# Tuning a minibinder against a DUF2147 protein

The target is a DUF2147 domain-containing protein from Fusobacteriaceae. Its site combines strands bearing lysines and tyrosines with a loop rich in hydrophobic side chains.

Target sequence: MKKYSIILFLVIVSQLFSKDPYVGYWEMPDGKVIIQIEKVNKEYVGYVRWLKDLTYPEGDPMEGIEQIDRKNPNSSLRKRKVMDLQVVGGLKLNKQGTSLVDGWIYDSWNGKKYYGSAKVIDDNTLSLKGSIDPWGVLGYSMKVKRVQLPK

Starting binder: QPLSSMSPREKRRAFRSFLREAIREILRRSSSEDARLIARLFEAFIPDDDDDDDDPSPADKEDILDKVSDELWDLFIDFARELVREFLRRQ

Predicted complex (target, then binder):
């Protein structure tokens, strides 16, 4: 009886210490993209891991072709795929440990890069903010939901 | 006061005030539809008060973003970036 109580306690404690609330798969509000946030040393980065529409639809000049970074201002980068593209980087915990700050967010739909920050709302909700200015005045915040990567 | 000595809240307030002045100047100099749309974009993004927060963006921002063409958004971004550069130059 004591062995089962000790084992359950150690499992609960290890889960609490191993969980990083920023790390995981996060679905954008429009349901079209899932990004994976990872921690690399003290930096948080994010990659596209799922697209609702992998290929361009009927009527697009690139119909049936896998989405690429075609709006990038640097023409040498335009052929890279949107799948697995890094779209978040540079994020680091602030001094208080209450949010991620001083990062960047890239929107491959329009080819624009923004100043980025993020804050955990709860275990399954992250507020992700992009702004034109470094101070977050001309900013747009969205709630992204923790998900599992669909098959 | 130099930017380097300001708190994050003070920096946001200073830039917000600079942006409001820039909007007034845009509307003074032009009555074009593009100028009015750009001014409305700035007004939608600039917070109404001195509270700093990380709250989700209000529905009004989403409404205007749905109506803005890619070309107008590019113009707005370019102009906003120039205002950031001008603000920094004055410091």
């Amino acid at each position: 009886m004591k062995k089962y109580s000790i084992i359950l306690f150690l499992v609960i404690v290890s889960q609490l210490f191993s969980k990083d609330p920023y790390v995981g798969y996060w679905e954008m509000p429009d349901g079209k993209v899932i990004i994976q946030i990872e921690k690399v040393n003290k930096e948080y980065v994010g990659y596209v891991r799922w697209l609702k529409d992998l290929t361009y639809p009927e009527g697009d000049p690139m119909e049936g072709i896998e989405q690429i970074d075609r709006k990038n201002p640097n023409s040498s980068l335009r052929k890279r795929k949107v799948m697995d593209l890094q779209v978040v980087g540079g994020l680091k915990l602030n001094k208080q440990g209450t949010s991620l700050v001083d990062g960047w967010i890239y929107d491959s739909w329009n080819g624009k890069k923004y100043y980025g920050s993020a804050k955990v709302i709860d275990d399954n909700t992250l507020s992700l903010k992009g702004s034109i200015d470094p101070w977050g005045v001309l900013g747009y915040s969205m709630k992204v939901k923790r998900v599992q990567l669909p098959k | 006061q130099p930017l380097s000595s300001m708190s994050p809240r003070e920096k946001r307030r200073a830039f917000r005030s600079f942006l409001r002045e820039a909007i007034r100047e845009i509307l003074r100099r032009s009555s074009s539809e593009d100028a009015r749309l750009i001014a409305r974009l700035f007004e939608a993004f600039i917070p109404d008060d001195d509270d700093d927060d990380d709250d989700p963006s209000p529905a009004d921002k989403e409404d205007i973003l749905d109506k803005v063409s890619d070309e107008l958004w590019d113009l707005f971004i370019d102009f906003a970036r120039e205002l950031v550069r001008e603000f920094l130059r004055r410091q």

Every structure and effect here is a computer prediction, with no binding measurements behind it.

The binder is a helical protein of 91 residues, so any residue numbered above 100 belongs to the target. Each mutant is compared with the template, the best design up to that point.

## L19M, F45Q and L88R

Predicted affinity falls sharply with L19M, F45Q and L88R, and the model cannot place the binder reliably. In the template, L19 and F45 rest on the target's L138, with F45 also covering G139, while L88 lies against W135. Trading a phenyl ring for a polar amide may weaken the hydrophobic cover, though any of the substitutions could contribute.

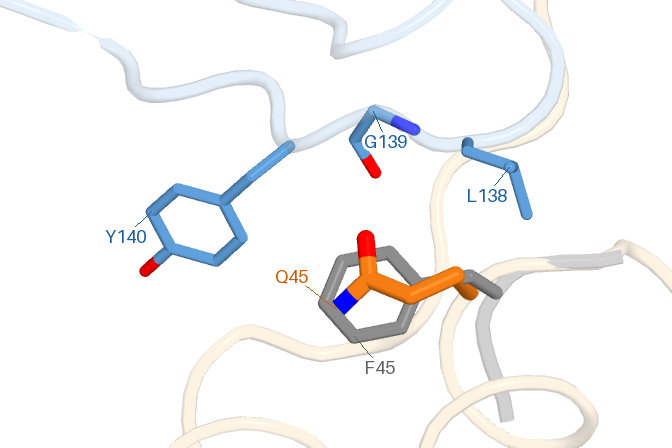
F45Q near target L138, G139 and Y140, with the old side chain in gray, the new one in orange and target residues in blue. Here and below, any dashes link polar atoms that lie close in one sampled model; the description keeps to bonds found in a majority of the models.

## K11Q, S57N and F76L

The combination of K11Q, S57N and F76L is computed to be strongly unfavorable, leaving the binding mode uncertain. The original K11 leans on W135, and F76 on I132. S57 touches Y140 and hydrogen bonds to the backbone of S141. With no trustworthy structure, the source of the damage is unclear.

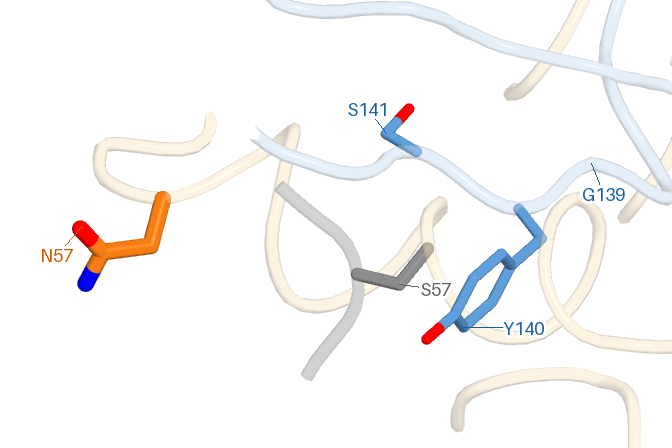
S57N, superposed on the template, beside target G139, Y140 and S141.

## P47H, D55E and L88M

With P47H, D55E and L88M, predicted affinity is essentially unchanged. H47 keeps proline's contact with V137, adds a backbone hydrogen bond to it and reaches K129 and G139. M88 stays on W135. However, E55 gives up the backbone hydrogen bond to S141, and the binder's F45 shifts from L138 toward Y140. Gains and losses may cancel, and the template stays.

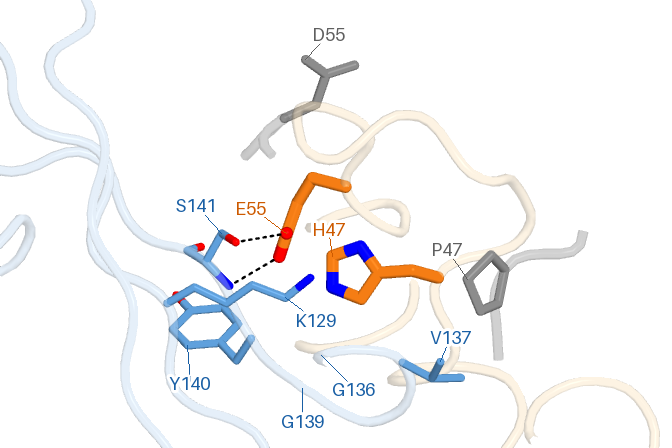
P47H and D55E near target K129, V137, G139, Y140 and S141.

## F42Y and L88Y

Introducing F42Y and L88Y lowers predicted affinity. The tyrosines retain the old partners, L138 and W135 respectively, while the binder's S57 and L65 let go of Y140. A hydroxyl in a hydrophobic contact can cost desolvation energy, which is one possible explanation.

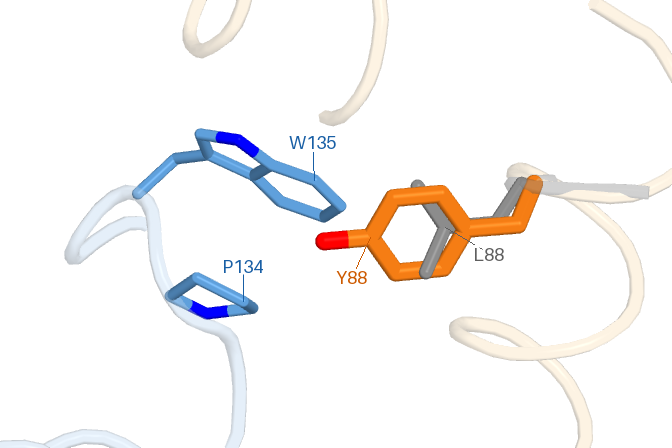
L88Y beside target P134 and W135.

## E62D and W73Y

Predicted affinity rises with E62D and W73Y. The tryptophan only grazes N110 and Y114, whereas Y73 hydrogen bonds to Y114, plausibly anchoring this edge of the site. D62 preserves the glutamate's hydrogen bond and packing with Y140 using a shorter side chain. The binder's F45 also gains Y140 as S57 and L65 leave it. Both substitutions enter the template, and their shares of the gain cannot be separated.

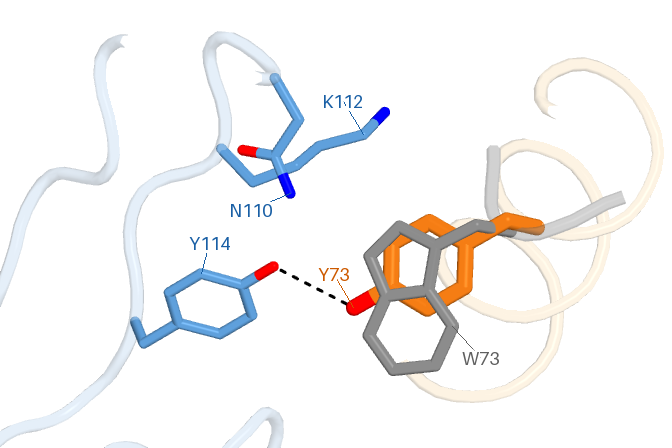
W73Y among target N110, K112 and Y114.

## F76E, A80V and F87L

Together, F76E, A80V and F87L are computed to be very unfavorable, and no dependable complex emerges. F76 and A80 normally sit against I132, and F87 against W135. Glutamate brings charge to a hydrophobic contact, valine needs more room than alanine, and leucine removes a ring from beside the tryptophan. Each could be costly.

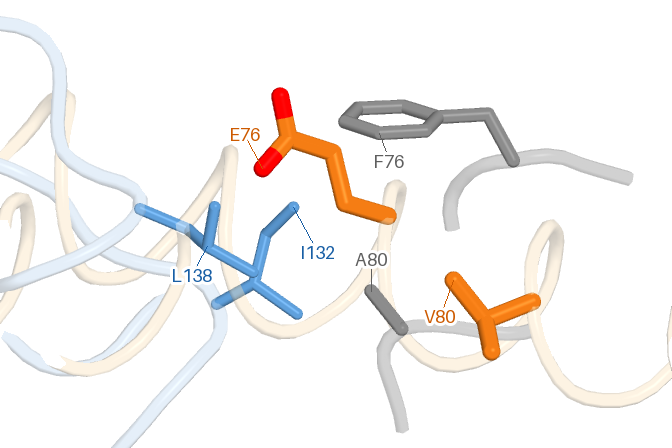
A80V and F76E, superposed on the template, near target I132 and L138.

## L19I, A80L and L88F

The mutant carrying L19I, A80L and L88F shows a steep fall in predicted affinity, with no settled position on the target. The replaced residues contact L138, I132 and W135 respectively. All remain hydrophobic, so shape is the likelier problem. As with A80V, a larger side chain at position 80 may crowd I132.

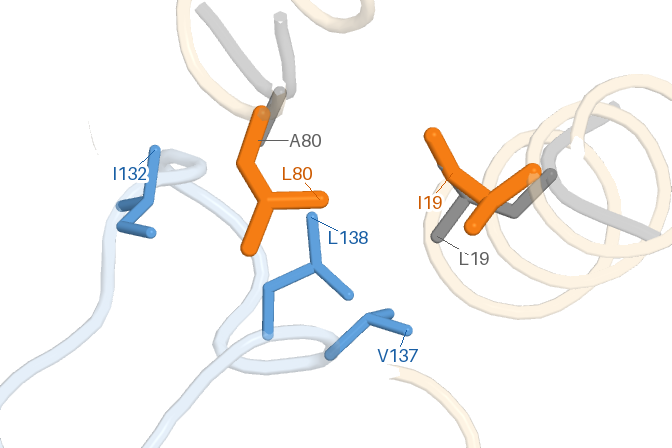
A80L and L19I near target I132, V137 and L138.

## L3F, F45D and D53S

L3F, F45D and D53S cut predicted affinity severely, and the docking becomes unreliable. L3 only brushes W135, and D53 has no lasting partner, but F45 spans L138, G139 and Y140. That makes F45D the natural suspect: like F45Q, it puts a polar group where a ring covers the target.

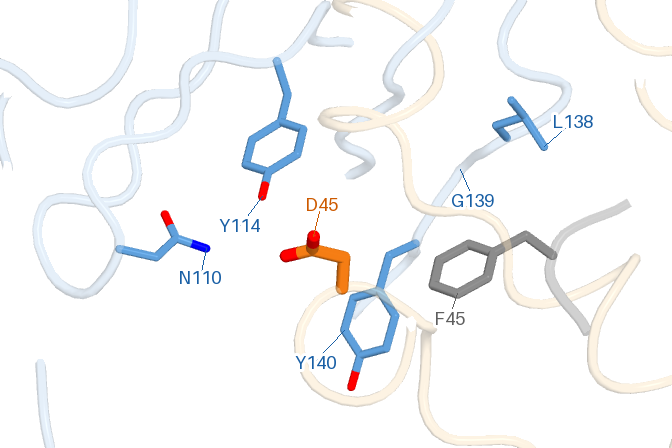
F45D, superposed on the template, near target Y114, L138, G139 and Y140.

## D74E and F87Y

The pair D74E and F87Y is computed to be highly unfavorable. Yet E74 keeps the salt bridge to K112, and Y87 still lies on W135. The binder's R16 slips off V137, but the contacts do not explain a drop this large.

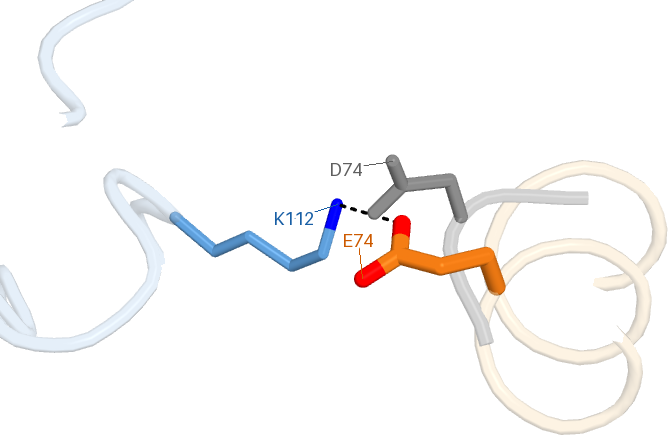
D74E beside target K112.

## F15Y, L19I and Y73K

Predicted affinity falls with F15Y, L19I and Y73K. Y15 holds on to D133, W135 and V137 but loses L138, which I19 still touches. K73 finds no stable partner, so the hydrogen bond to Y114 disappears. That loss fits the idea that tyrosine is useful at position 73, although the other substitutions may matter too.

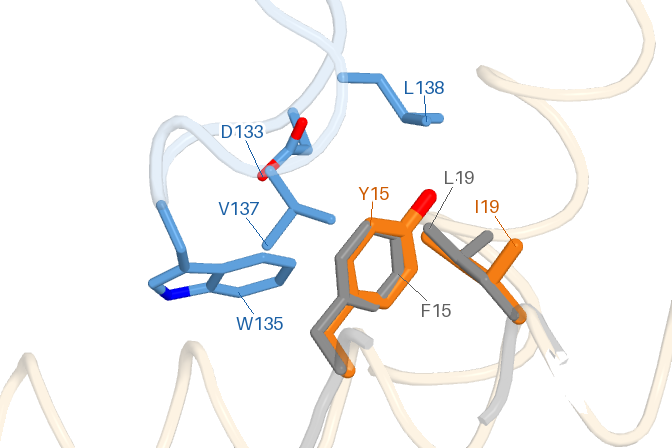
F15Y and L19I near target D133, W135, V137 and L138.

## R81W and L88F

Combining R81W with L88F brings a large fall in predicted affinity. F88 remains on W135, but W81 settles against I132 in place of arginine's hydrogen bond to the K113 backbone. The binder also loses the links from Y73 to Y114 and from D74 to K112. The added bulk may pry this helix away from its polar partners.

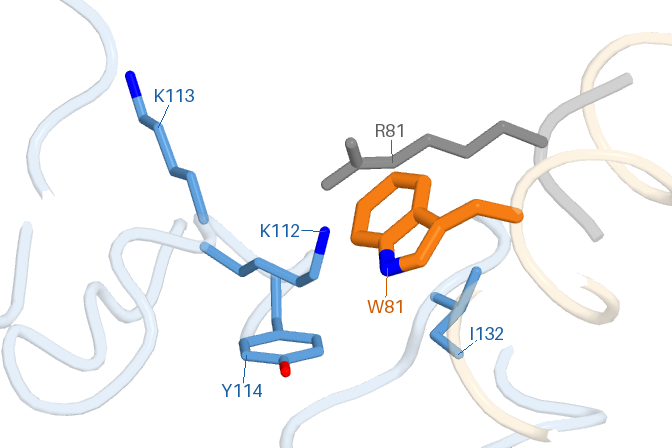
R81W near target K112, K113, Y114 and I132.

## K11A, D55E and R81I

The set K11A, D55E and R81I is computed to be unfavorable. A11 still touches W135, and E55 maintains the salt bridge to K129 and hydrogen bond to S141 that D55 makes in this template. I81, however, cannot hydrogen bond to K113 through its side chain and only skims I132. D74 also loses K112, and F76 loses I132. Both R81 mutants thus forfeit the same salt bridge, suggesting that arginine helps seat this helix.

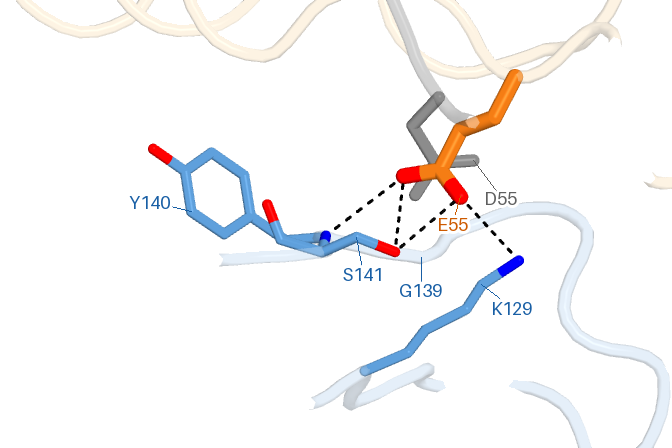
D55E near target K129, G139, Y140 and S141.

## D55F and F76V

Predicted affinity drops steeply with D55F and F76V. F55 lies against K129 and S141 but cannot reproduce aspartate's salt bridge or side-chain hydrogen bonding. V76 no longer holds I132, probably because it is too short, and the binder's F45 loses Y140. Polar pairing and hydrophobic packing both suffer.

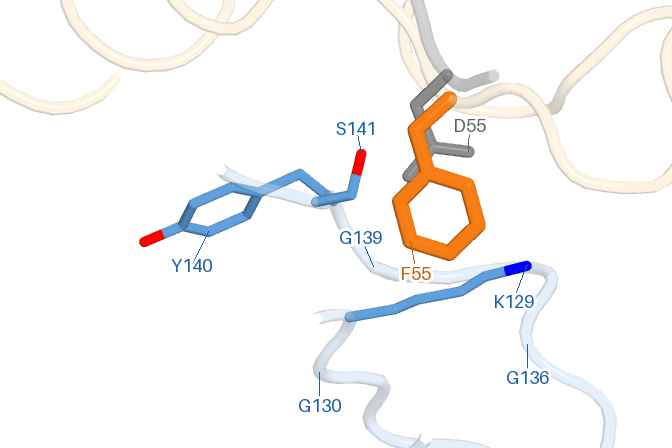
D55F near target K129, G139, Y140 and S141.

## K61Q, I77Y and L88K

K61Q, I77Y and L88K are together computed to be favorable. Q61 preserves lysine's hydrogen bond to the G139 backbone and its packing on Y140. K88 still meets W135, presumably through its hydrocarbon stem.

The clearest change is Y77, which keeps isoleucine's contacts with K112 and I132, adds Y114 and hydrogen bonds to the K113 backbone. R81 gives up its own bond there and moves against I132. Tyrosine's ability to pack and hydrogen bond at once may drive the gain, though it is not tested alone. All three substitutions join the template.

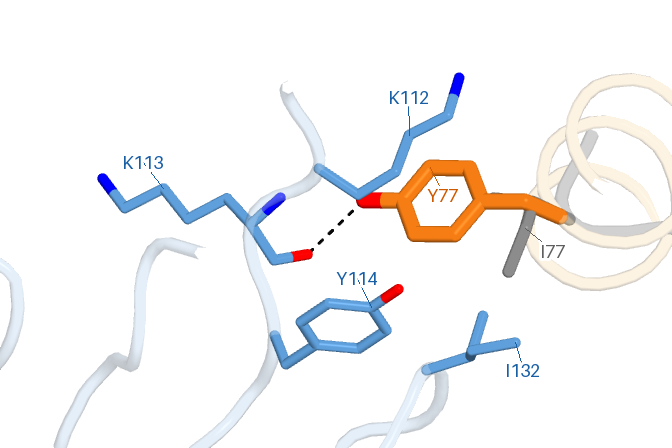
I77Y among target K112, K113, Y114 and I132.

## K11I and D50A

With K11I and D50A, predicted affinity falls a long way, and the binder's placement is left in doubt. K11 rests on W135 in the template, while D50 has no consistent target contact. A branched isoleucine may suit the tryptophan less well than flexible lysine, but the contacts do not settle the cause.

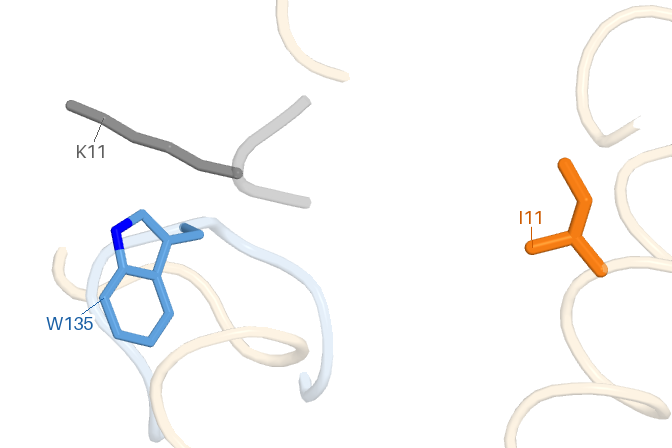
K11I, superposed on the template, beside target W135.

## The resulting design

The best design carries K61Q, E62D, W73Y, I77Y and L88K. Its interface is modelled with confidence, and its predicted affinity is far above that of the starting binder.

Final sequence: QPLSSMSPREKRRAFRSFLREAIREILRRSSSEDARLIARLFEAFIPDDDDDDDDPSPADQDDILDKVSDELYDLFYDFARELVREFKRRQ

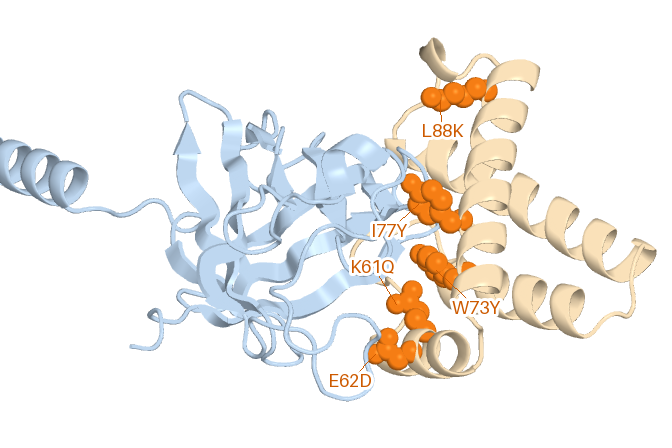
The final complex, with the target in pale blue, the binder in pale orange and side chains that differ from the start as orange spheres.

## What this target wants

The predictions favor a closely fitted, largely hydrophobic cover for the target's loop. Binder F15, V84 and F87 surround W135, helped by K11, R12 and K88. L19, F42 and F45 cover L138, while F76 and the small A80 meet I132.

Around that core, they favor polar partners for the strands: tyrosines at binder positions 73 and 77 for Y114 and the K113 backbone, aspartates at 74 and 55 for K112 and K129, and Q61 and D62 for G139 and Y140.

They disfavor polar residues at 45, loss of the ring at 76, extra bulk at 80, hydrophobic replacements at 55 or 81, and aromatics at 88. Because every mutant combines substitutions, these preferences for individual positions remain inferences.